How can a small protein grip a helical surface where alanine, glycine and leucine lie among polar and charged side chains? Small residues offer little to hold, while polar groups are costly to bury without a partner. That is the problem posed by this site on a RelE/ParE family toxin, part of a type II toxin-antitoxin system from an unclassified Mesorhizobium.

Target sequence: MSEWTILDYIEPTGRNCAADWLAGLSHEAQAVIAQRLLAMEGMKVWSEKWASKLSDWDGLIELRVTYKGVQYRPLGVYQPNKRFVLLGGAIEKGNEMPRRHLDSADRRRKQLQKDPTRVRQHEY

Starting minibinder, 91 residues: NPGLTPEEKARILREKTNLVSYNKVVKDKLIEMAEETKRAIEEAKESGAEDAKAKLAAQKKKLEFYKLVFPVGVAKVEESIQALEDFEATL

The two are predicted to dock like this:
Amino acid sequence: MSEWTILDYIEPTGRNCAADWLAGLSHEAQAVIAQRLLAMEGMKVWSEKWASKLSDWDGLIELRVTYKGVQYRPLGVYQPNKRFVLLGGAIEKGNEMPRRHLDSADRRRKQLQKDPTRVRQHEY
Amino acid sequence: NPGLTPEEKARILREKTNLVSYNKVVKDKLIEMAEETKRAIEEAKESGAEDAKAKLAAQKKKLEFYKLVFPVGVAKVEESIQALEDFEATL
């Protein structure tokens, strides 16, 4: 039995922003992130080194994956019943993420609150 | 396990439980991948030549990515690639 379900937010247009963000990364980075997500599906509790709240962004969670010195930050939110919904992602540089990506993830979080069924199971 | 504190015992059990759950997640994904590949082949048999080639190419690209995602499961992924290539050879 998997402990967690990883889902992707789907915009009203049908766009999968997390998949689009991942597709822009190297294949090796995509694979490392996929391996982390699969590991997280099997964990009862996610350590803070793997997932952490963003203090100025209510409800927004950053996942933490480093590969070849690059700090990948998939962004998402928790839902009831151990569901985690990916909203997009960014690359963190100098302990900062571009505000544009945080704004977009926050907007999607609010849209998901209005319609919690706007999700699709994450495809690896 | 004489000498382990209750906290140490709980951590070890949690780690073992996580490994069991992770292994099941990986196993289930590899089964799904194999079934998806069989379906892609069956759908290609019912498609026109261009549609068949496109479906098989898309599935093969996904399988090549999965070789990176499932290093322990590479042999299972390669079995699915071989089944796909065997069918391609009949086109």
């Amino acid at each position: 039995m998997s402990e967690w379900t990883i889902l992707d937010y789907i915009e009203p247009t049908g766009r999968n922003c997390a998949a689009d963000w991942l597709a822009g990364l190297s294949h090796e980075a995509q694979a490392v992130i996929a391996q982390r997500l699969l590991a997280m599906e099997g964990m009862k509790v996610w350590s803070e080194k793997w997932a952490s709240k963003l203090s100025d962004w209510d409800g927004l969670i950053e996942l933490r994956v480093t590969y070849k010195g690059v700090q990948y930050r998939p962004l998402g939110v928790y839902q009831p019943n151990k569901r985690f919904v990916l909203l997009g992602g960014a690359i963190e540089k100098g302990n900062e993420m571009p505000r544009r990506h945080l704004d977009s993830a926050d907007r999607r979080r609010k849209q998901l609150q209005k319609d919690p069924t706007r999700v699709r199971q994450h495809e690896y | 396990n004489p000498g382990l504190t209750p906290e140490e015992k709980a951590r070890i059990l949690r780690e073992k439980t996580n490994l069991v759950s992770y292994n099941k997640v990986v196993k289930d994904k590899l089964i799904e991948m194999a079934e998806e590949t069989k379906r892609a082949i069956e759908e290609a048999k019912e498609s026109g030549a261009e549609d068949a080639k496109a479906k098989l190419a898309a599935q093969k690209k996904k399988l090549e990515f999965y070789k990176l995602v499932f290093p322990v499961g590479v042999a299972k992924v390669e079995e699915s690639i071989q089944a796909l290539e065997d069918f391609e050879a009949t086109l």

Every structure here is predicted, and every outcome comes from scoring a modelled interface, not from measurement. Mutations are always in the binder and are made on the current lead, initially the starting design.

## Design 1

Q: What follows from R11E and R14Q in helix 1, with S80A and A83V in helix 2?

A: The design scores level with the start, which remains the current lead. None of these positions keeps steady contact with the target before or after, which may be why even a charge reversal is tolerated.

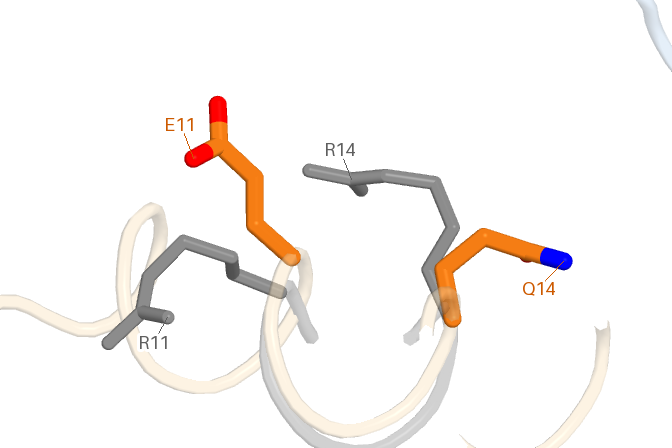
R11E and R14Q, with the old binder laid onto the new pose, old side chains gray and new ones orange; target residues, blue in close-ups, are too distant to appear. Dashes in these pictures mark polar contacts in a single prediction; the description keeps to bonds found in a majority of the models.

## Design 2

Q: How do N18D, K24Q, D28E and E36K, all in helix 1, fare?

A: They are predicted to improve binding, and all four enter the current lead. Binder position 18 still rests against target M43, while Q24 and K36 only graze the target. Glutamate reaches further than aspartate, and binder E28 now hydrogen-bonds to the backbone of target M1. Binder K62 also gains a hydrogen bond to the backbone of target Y124. These bonds may contribute, but no single mutation can be credited.

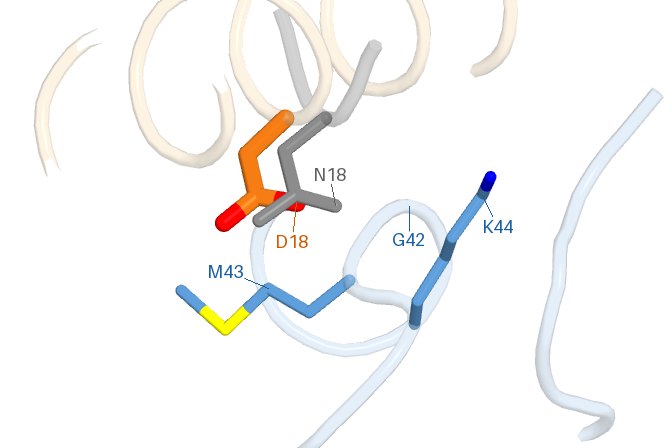
N18D beside target G42, M43 and K44.

## Design 3

Q: What happens with K62I and F65W in helix 2?

A: The design scores far below the current lead. No reliable complex is predicted, so the explanation must be inferred from the old contacts. Isoleucine cannot replace the lysine's hydrogen bond to target Y124, and tryptophan may be too large where phenylalanine lies against target Q30 and A31.

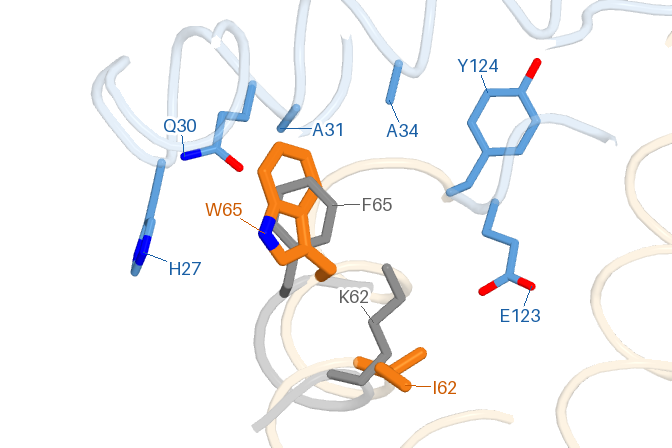
F65W and K62I laid onto the earlier pose, near target Q30, A31 and Y124.

## Design 4

Q: What does V25T, in helix 1, do alone?

A: It is predicted to be harmful. Valine sits against target S2 and E41, whereas threonine only brushes target L38, E41 and G42. The two are similar in size, so trading a methyl for a hydroxyl probably weakens nonpolar packing.

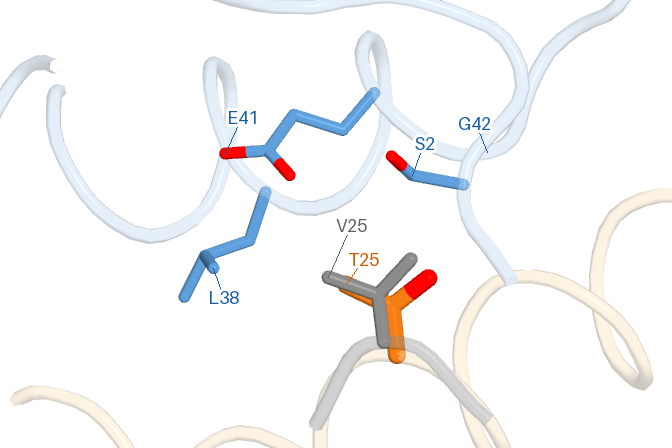
V25T among target S2, L38, E41 and G42.

## Design 5

Q: How does R14Q in helix 1 combine with Y66L in helix 2?

A: The pair is predicted to be harmless, but brings no gain and is not kept. Binder Q14 just skims target K44. Leucine keeps the tyrosine's packing against target Y124 without its hydrogen bond, and binder V69 loses its backbone hydrogen bond to target Q35. Neither bond seems essential in this setting.

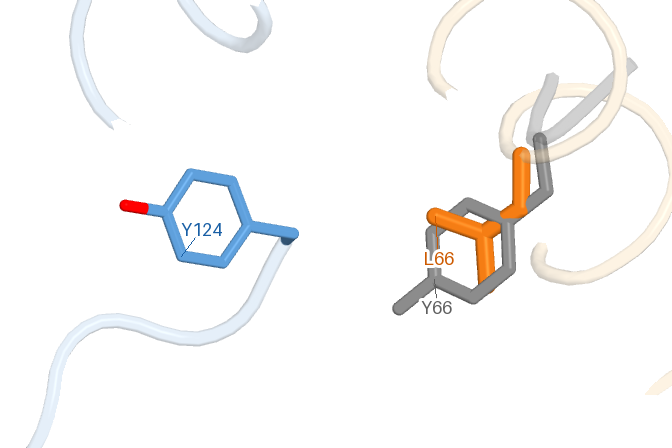
Y66L next to target Y124.

## Design 6

Q: What comes of K29E in helix 1 and K62N in helix 2?

A: This design is predicted to bind much more weakly. Its position on the target is uncertain. In the current lead, binder K29 lies against target L38 and Y124 and forms a salt bridge with target E41, which a glutamate would probably repel. The shorter N62 may also fail to reach the target backbone.

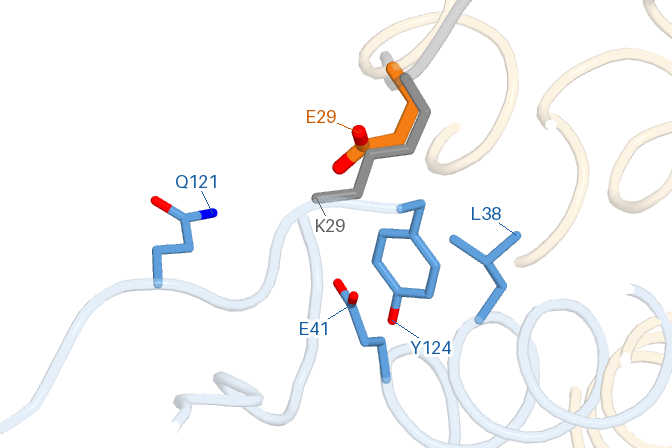
K29E laid onto the earlier pose, near target L38, E41 and Y124.

## Design 7

Q: Where do T17W, D18Q and K29F in helix 1, plus F65I in helix 2, leave the design?

A: It is far inferior by the score. No trustworthy binding arrangement emerges. Phenylalanine at 29 cannot pair with the charge of target E41, and isoleucine at 65 lacks the flat ring that covers target Q30 and A31. The mutations near target M43 and K44 could matter too.

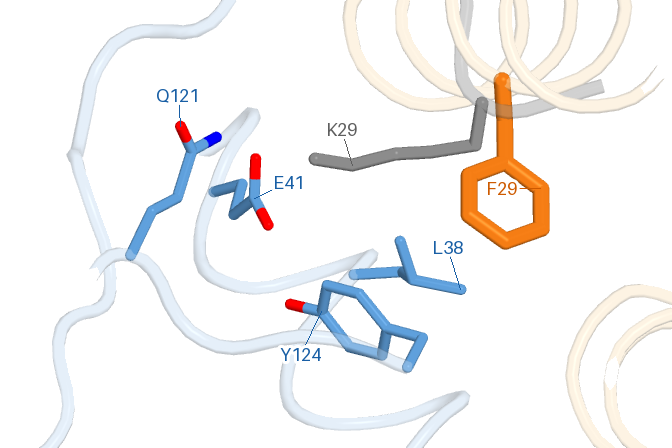
K29F laid onto the earlier pose, with target L38, E41 and Y124.

## Design 8

Q: What is the effect of E28P and K29G in helix 1, with F65M and F70M in helix 2?

A: They are predicted to impair binding severely, and the complex cannot be modelled reliably. Adjacent proline and glycine probably destabilize the helix while removing the side chains that reach target M1 and E41. Flexible methionines also replace the rings against target Q30, A31 and L38.

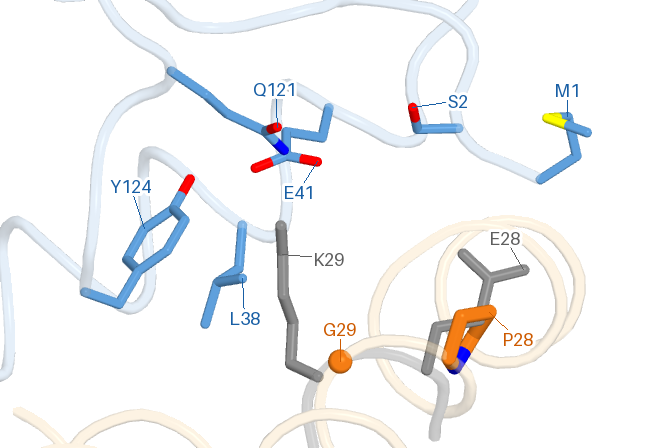
K29G and E28P laid onto the earlier pose, near target M1, L38, E41 and Y124.

## Design 9

Q: How does helix 1 respond to V25I and E28T?

A: The design scores above the current lead and replaces it. Binder I25 keeps the contacts with target S2 and E41 and extends to M1. Binder T28 gives up the hydrogen bond to M1, and binder K29 loses its salt bridge. Extra nonpolar packing may outweigh those losses, consistent with V25T, although the two mutations are not tested separately.

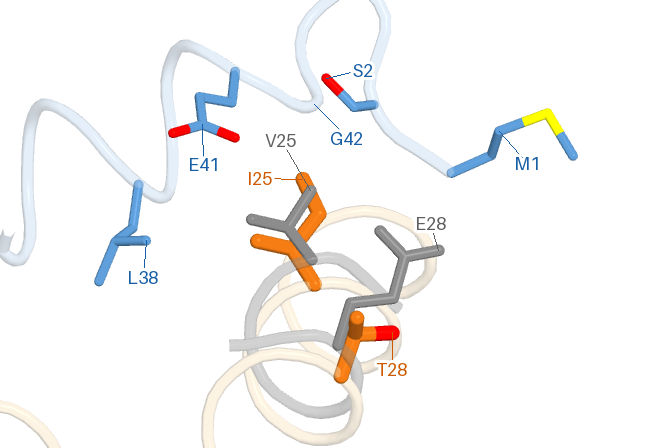
V25I and E28T with target M1, S2 and E41.

## Design 10

Q: What do F65L and L68A do in helix 2?

A: Predicted binding is much weaker, with no dependable placement of the binder. Both mutations shrink side chains that cover target H27, Q30 and A31, so they plausibly leave this patch poorly packed.

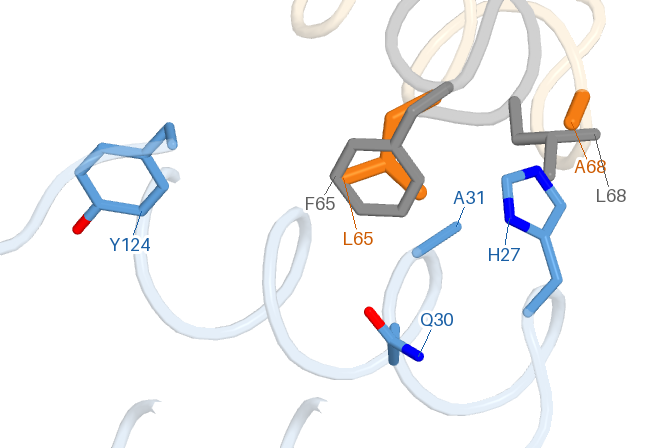
F65L and L68A near target H27, Q30 and A31.

## Design 11

Q: What about L68H and V69T, neighbours in helix 2?

A: Together they are predicted to be very harmful, and the binding geometry becomes uncertain. The old side chains meet target H27, A31 and A34, while their hydrogen bonds to target Q35 use the binder's backbone. More polar replacements may therefore pay to shed water without gaining a partner.

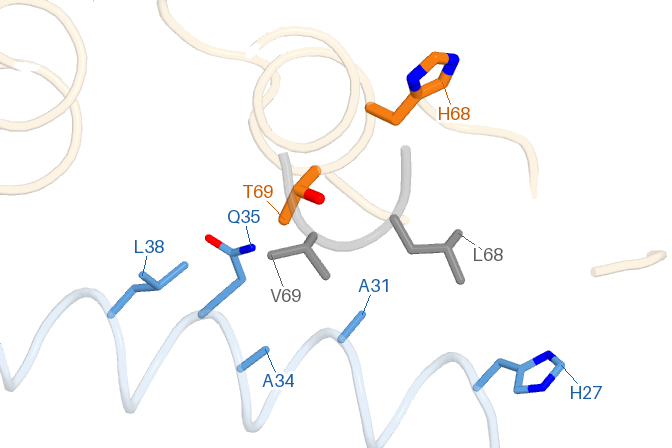
V69T and L68H beside target H27, A31, A34 and Q35.

## Design 12

Q: What results from I12V in helix 1?

A: The design is predicted to bind more tightly and becomes the current lead. Neither residue touches the target steadily, yet the binder shifts. Its L19 reaches target W50, and its Y22 leaves target L38 for G42 and M43, while its D18 and S21 lose their packing. Removing a methyl group may change how the helices settle, but direct contacts at position 12 do not explain the gain.

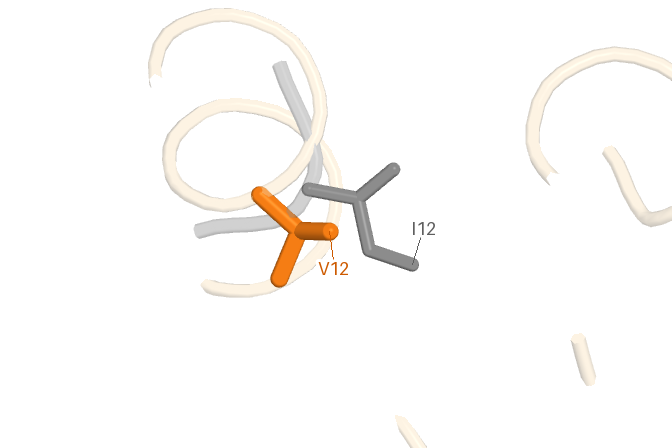
I12V, with the old binder laid onto the new pose and no target residue near enough to draw.

## Design 13

Q: How do N23M in helix 1 and F65D in helix 2 perform?

A: They score far below the current lead and yield no credible complex. Methionine gives up the asparagine's hydrogen bond to target Q35. Aspartate puts a small, charged group where the ring nestles among target Q30, A31, A34 and Y124, probably a costly place to bury charge.

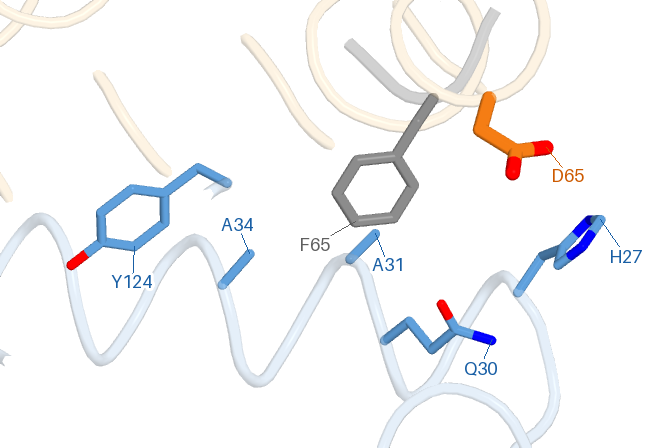
F65D among target Q30, A31, A34 and Y124.

## Design 14

Q: What happens when A10R, S21T and Y22T in helix 1 accompany F65L in helix 2?

A: The result is inferior by the score. Binder R10 makes no steady contact, T21 meets target G42, and T22 hydrogen-bonds to the backbone of target A39. However, binder L65 touches target H27 and Q30, abandoning A31, A34 and Y124. The shifted binder also loses its L19 contact with target W50 and its N23 bond to target Q35. The new contacts apparently fail to compensate.

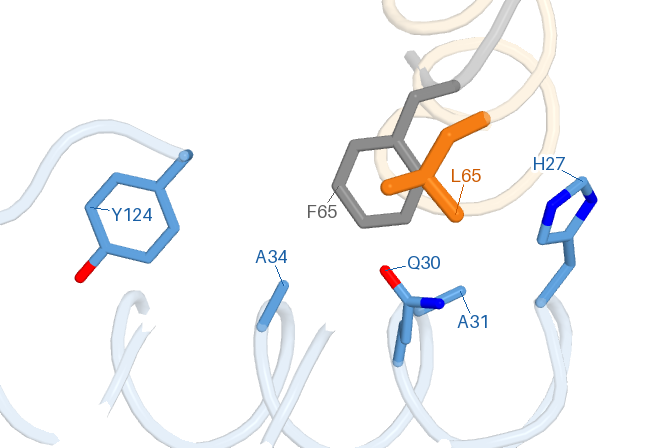
F65L with target H27, Q30, A31, A34 and Y124.

## Design 15

Q: What follows from Y22P and L30V in helix 1, with F65Y and L68Y in helix 2?

A: The set is predicted to impair binding greatly, leaving no reliable pose to inspect. Proline may distort the helix facing target G42 and M43, and valine may fall short of target L38. The larger tyrosines could crowd the surface around target A31.

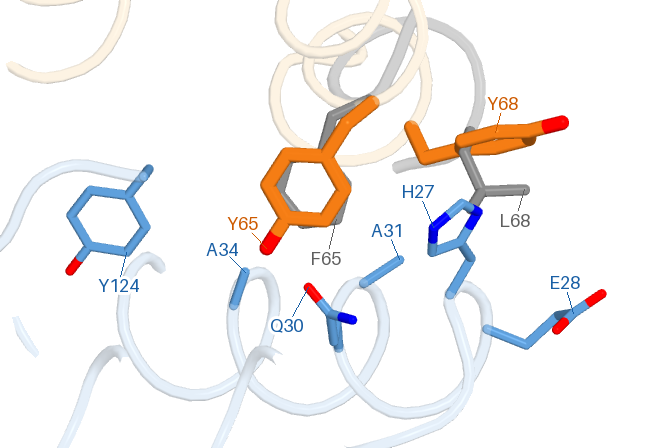
F65Y and L68Y near target H27, Q30, A31 and A34.

## Design 16

Q: How does Y22V in helix 1 fare alongside K62L, Y66W and K76R in helix 2?

A: The design is far inferior by the score. Binder W66 preserves the packing and hydrogen bond with target Y124, which position 62 still only grazes. Binder V22 meets target A39 and G42 but not M43, and R76 loses the contact with target Q35. As the binder moves, its L19, N23 and V26 lose their interactions with target W50, Q35 and L38, respectively, which may account for the decline.

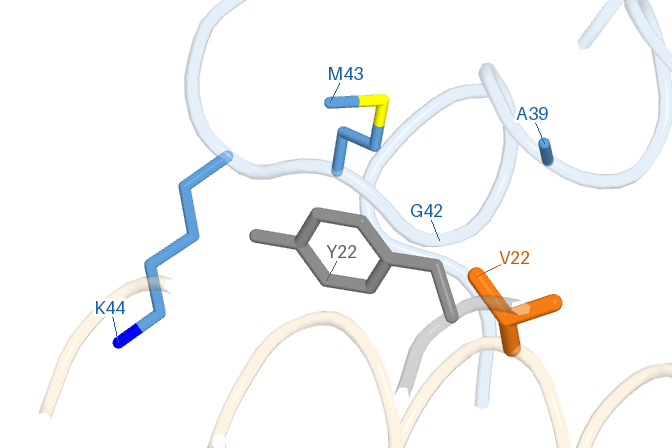
Y22V beside target A39, G42 and M43.

## Design 17

Q: What comes of R11E and Y22I in helix 1, with Y66L and L68E in helix 2?

A: This design is predicted to bind far more weakly. Binder E68 bonds through its backbone to target Q35 but loses the leucine's packing against target H27 and A31. Binder I22 trades target M43 for A39, and the shift again breaks the binder's L19 and N23 contacts. R11E and Y66L are tolerated in earlier designs, so suspicion falls on Y22I and L68E, though the background now differs.

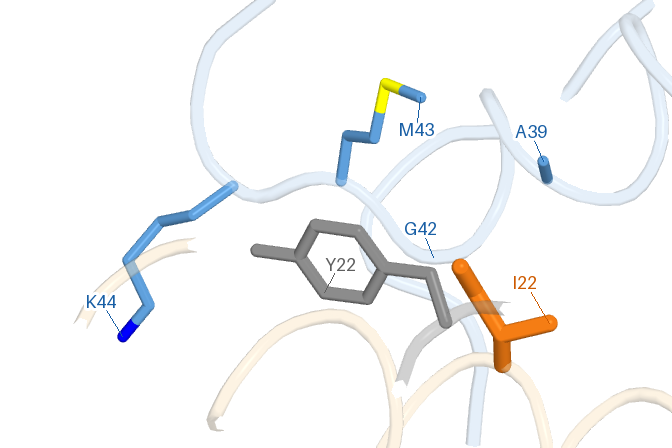
Y22I next to target A39, G42 and M43.

## Design 18

Q: What is the effect of V26I in helix 1, with Y66R, V69L and V72E in helix 2?

A: The design scores far below the current lead and cannot be placed with confidence. The valines cover target A31, V32, Q35, L38 and A39, where larger or charged side chains may fit poorly. Arginine also replaces the ring against target Y124, so the cause remains unresolved.

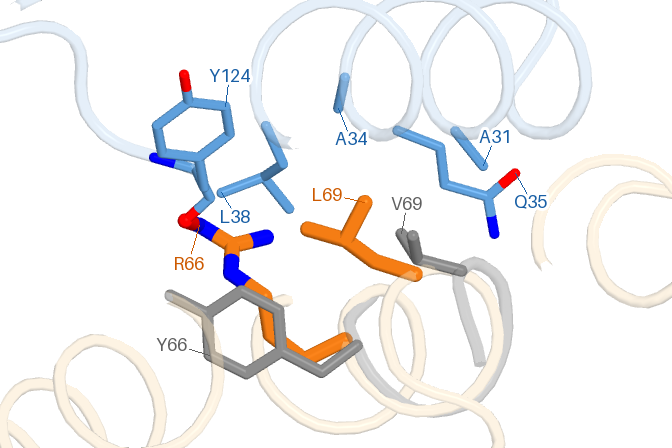
V69L and Y66R with target A31, Q35, L38 and Y124.

## The best design and what the target wants

Design 12 is the best overall and scores far above the start. Relative to that sequence, it carries I12V, N18D, K24Q, V25I, D28T and E36K.

Final sequence: NPGLTPEEKARVLREKTDLVSYNQIVKTKLIEMAEKTKRAIEEAKESGAEDAKAKLAAQKKKLEFYKLVFPVGVAKVEESIQALEDFEATL

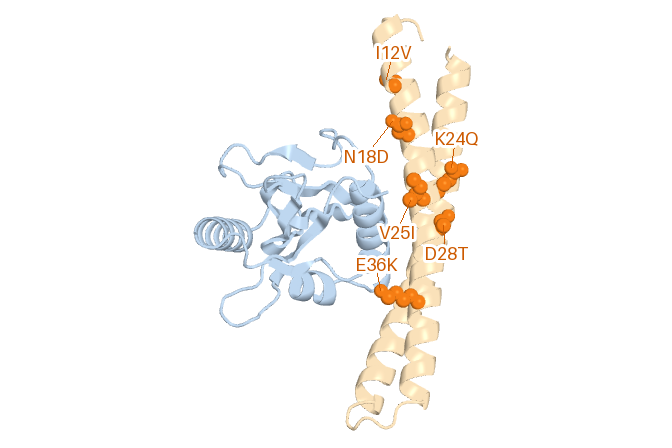
The final complex, with the target pale blue, the binder pale orange and side chains that differ from the start as orange spheres.

The predictions favor closely fitting nonpolar side chains along the target's helix. In binder helix 2, F65, L68, V69 and V72 cover the stretch from target H27 to Q35. In helix 1, V26 and L30 meet target L38, Y22 covers target G42 and M43, and L19 reaches target W50. Every design replacing binder Y22, K29, F65 or L68 scores lower, though always with other mutations present.

Polar partners complete the modelled interface: binder N23 with target Q35, binder K29 with target E41, and binder Y66 with the backbone of target Y124. Packing may matter more than that last bond, since leucine at 66 is tolerated in one setting. Binder position 25 appears to prefer a nonpolar side chain such as isoleucine, and positions outside the interface, such as 12, can matter too.

The predictions disfavor combinations that shrink, enlarge or add polarity to the nonpolar face of helix 2, place negative charge opposite target E41, or put proline or glycine into the contacting stretch of helix 1.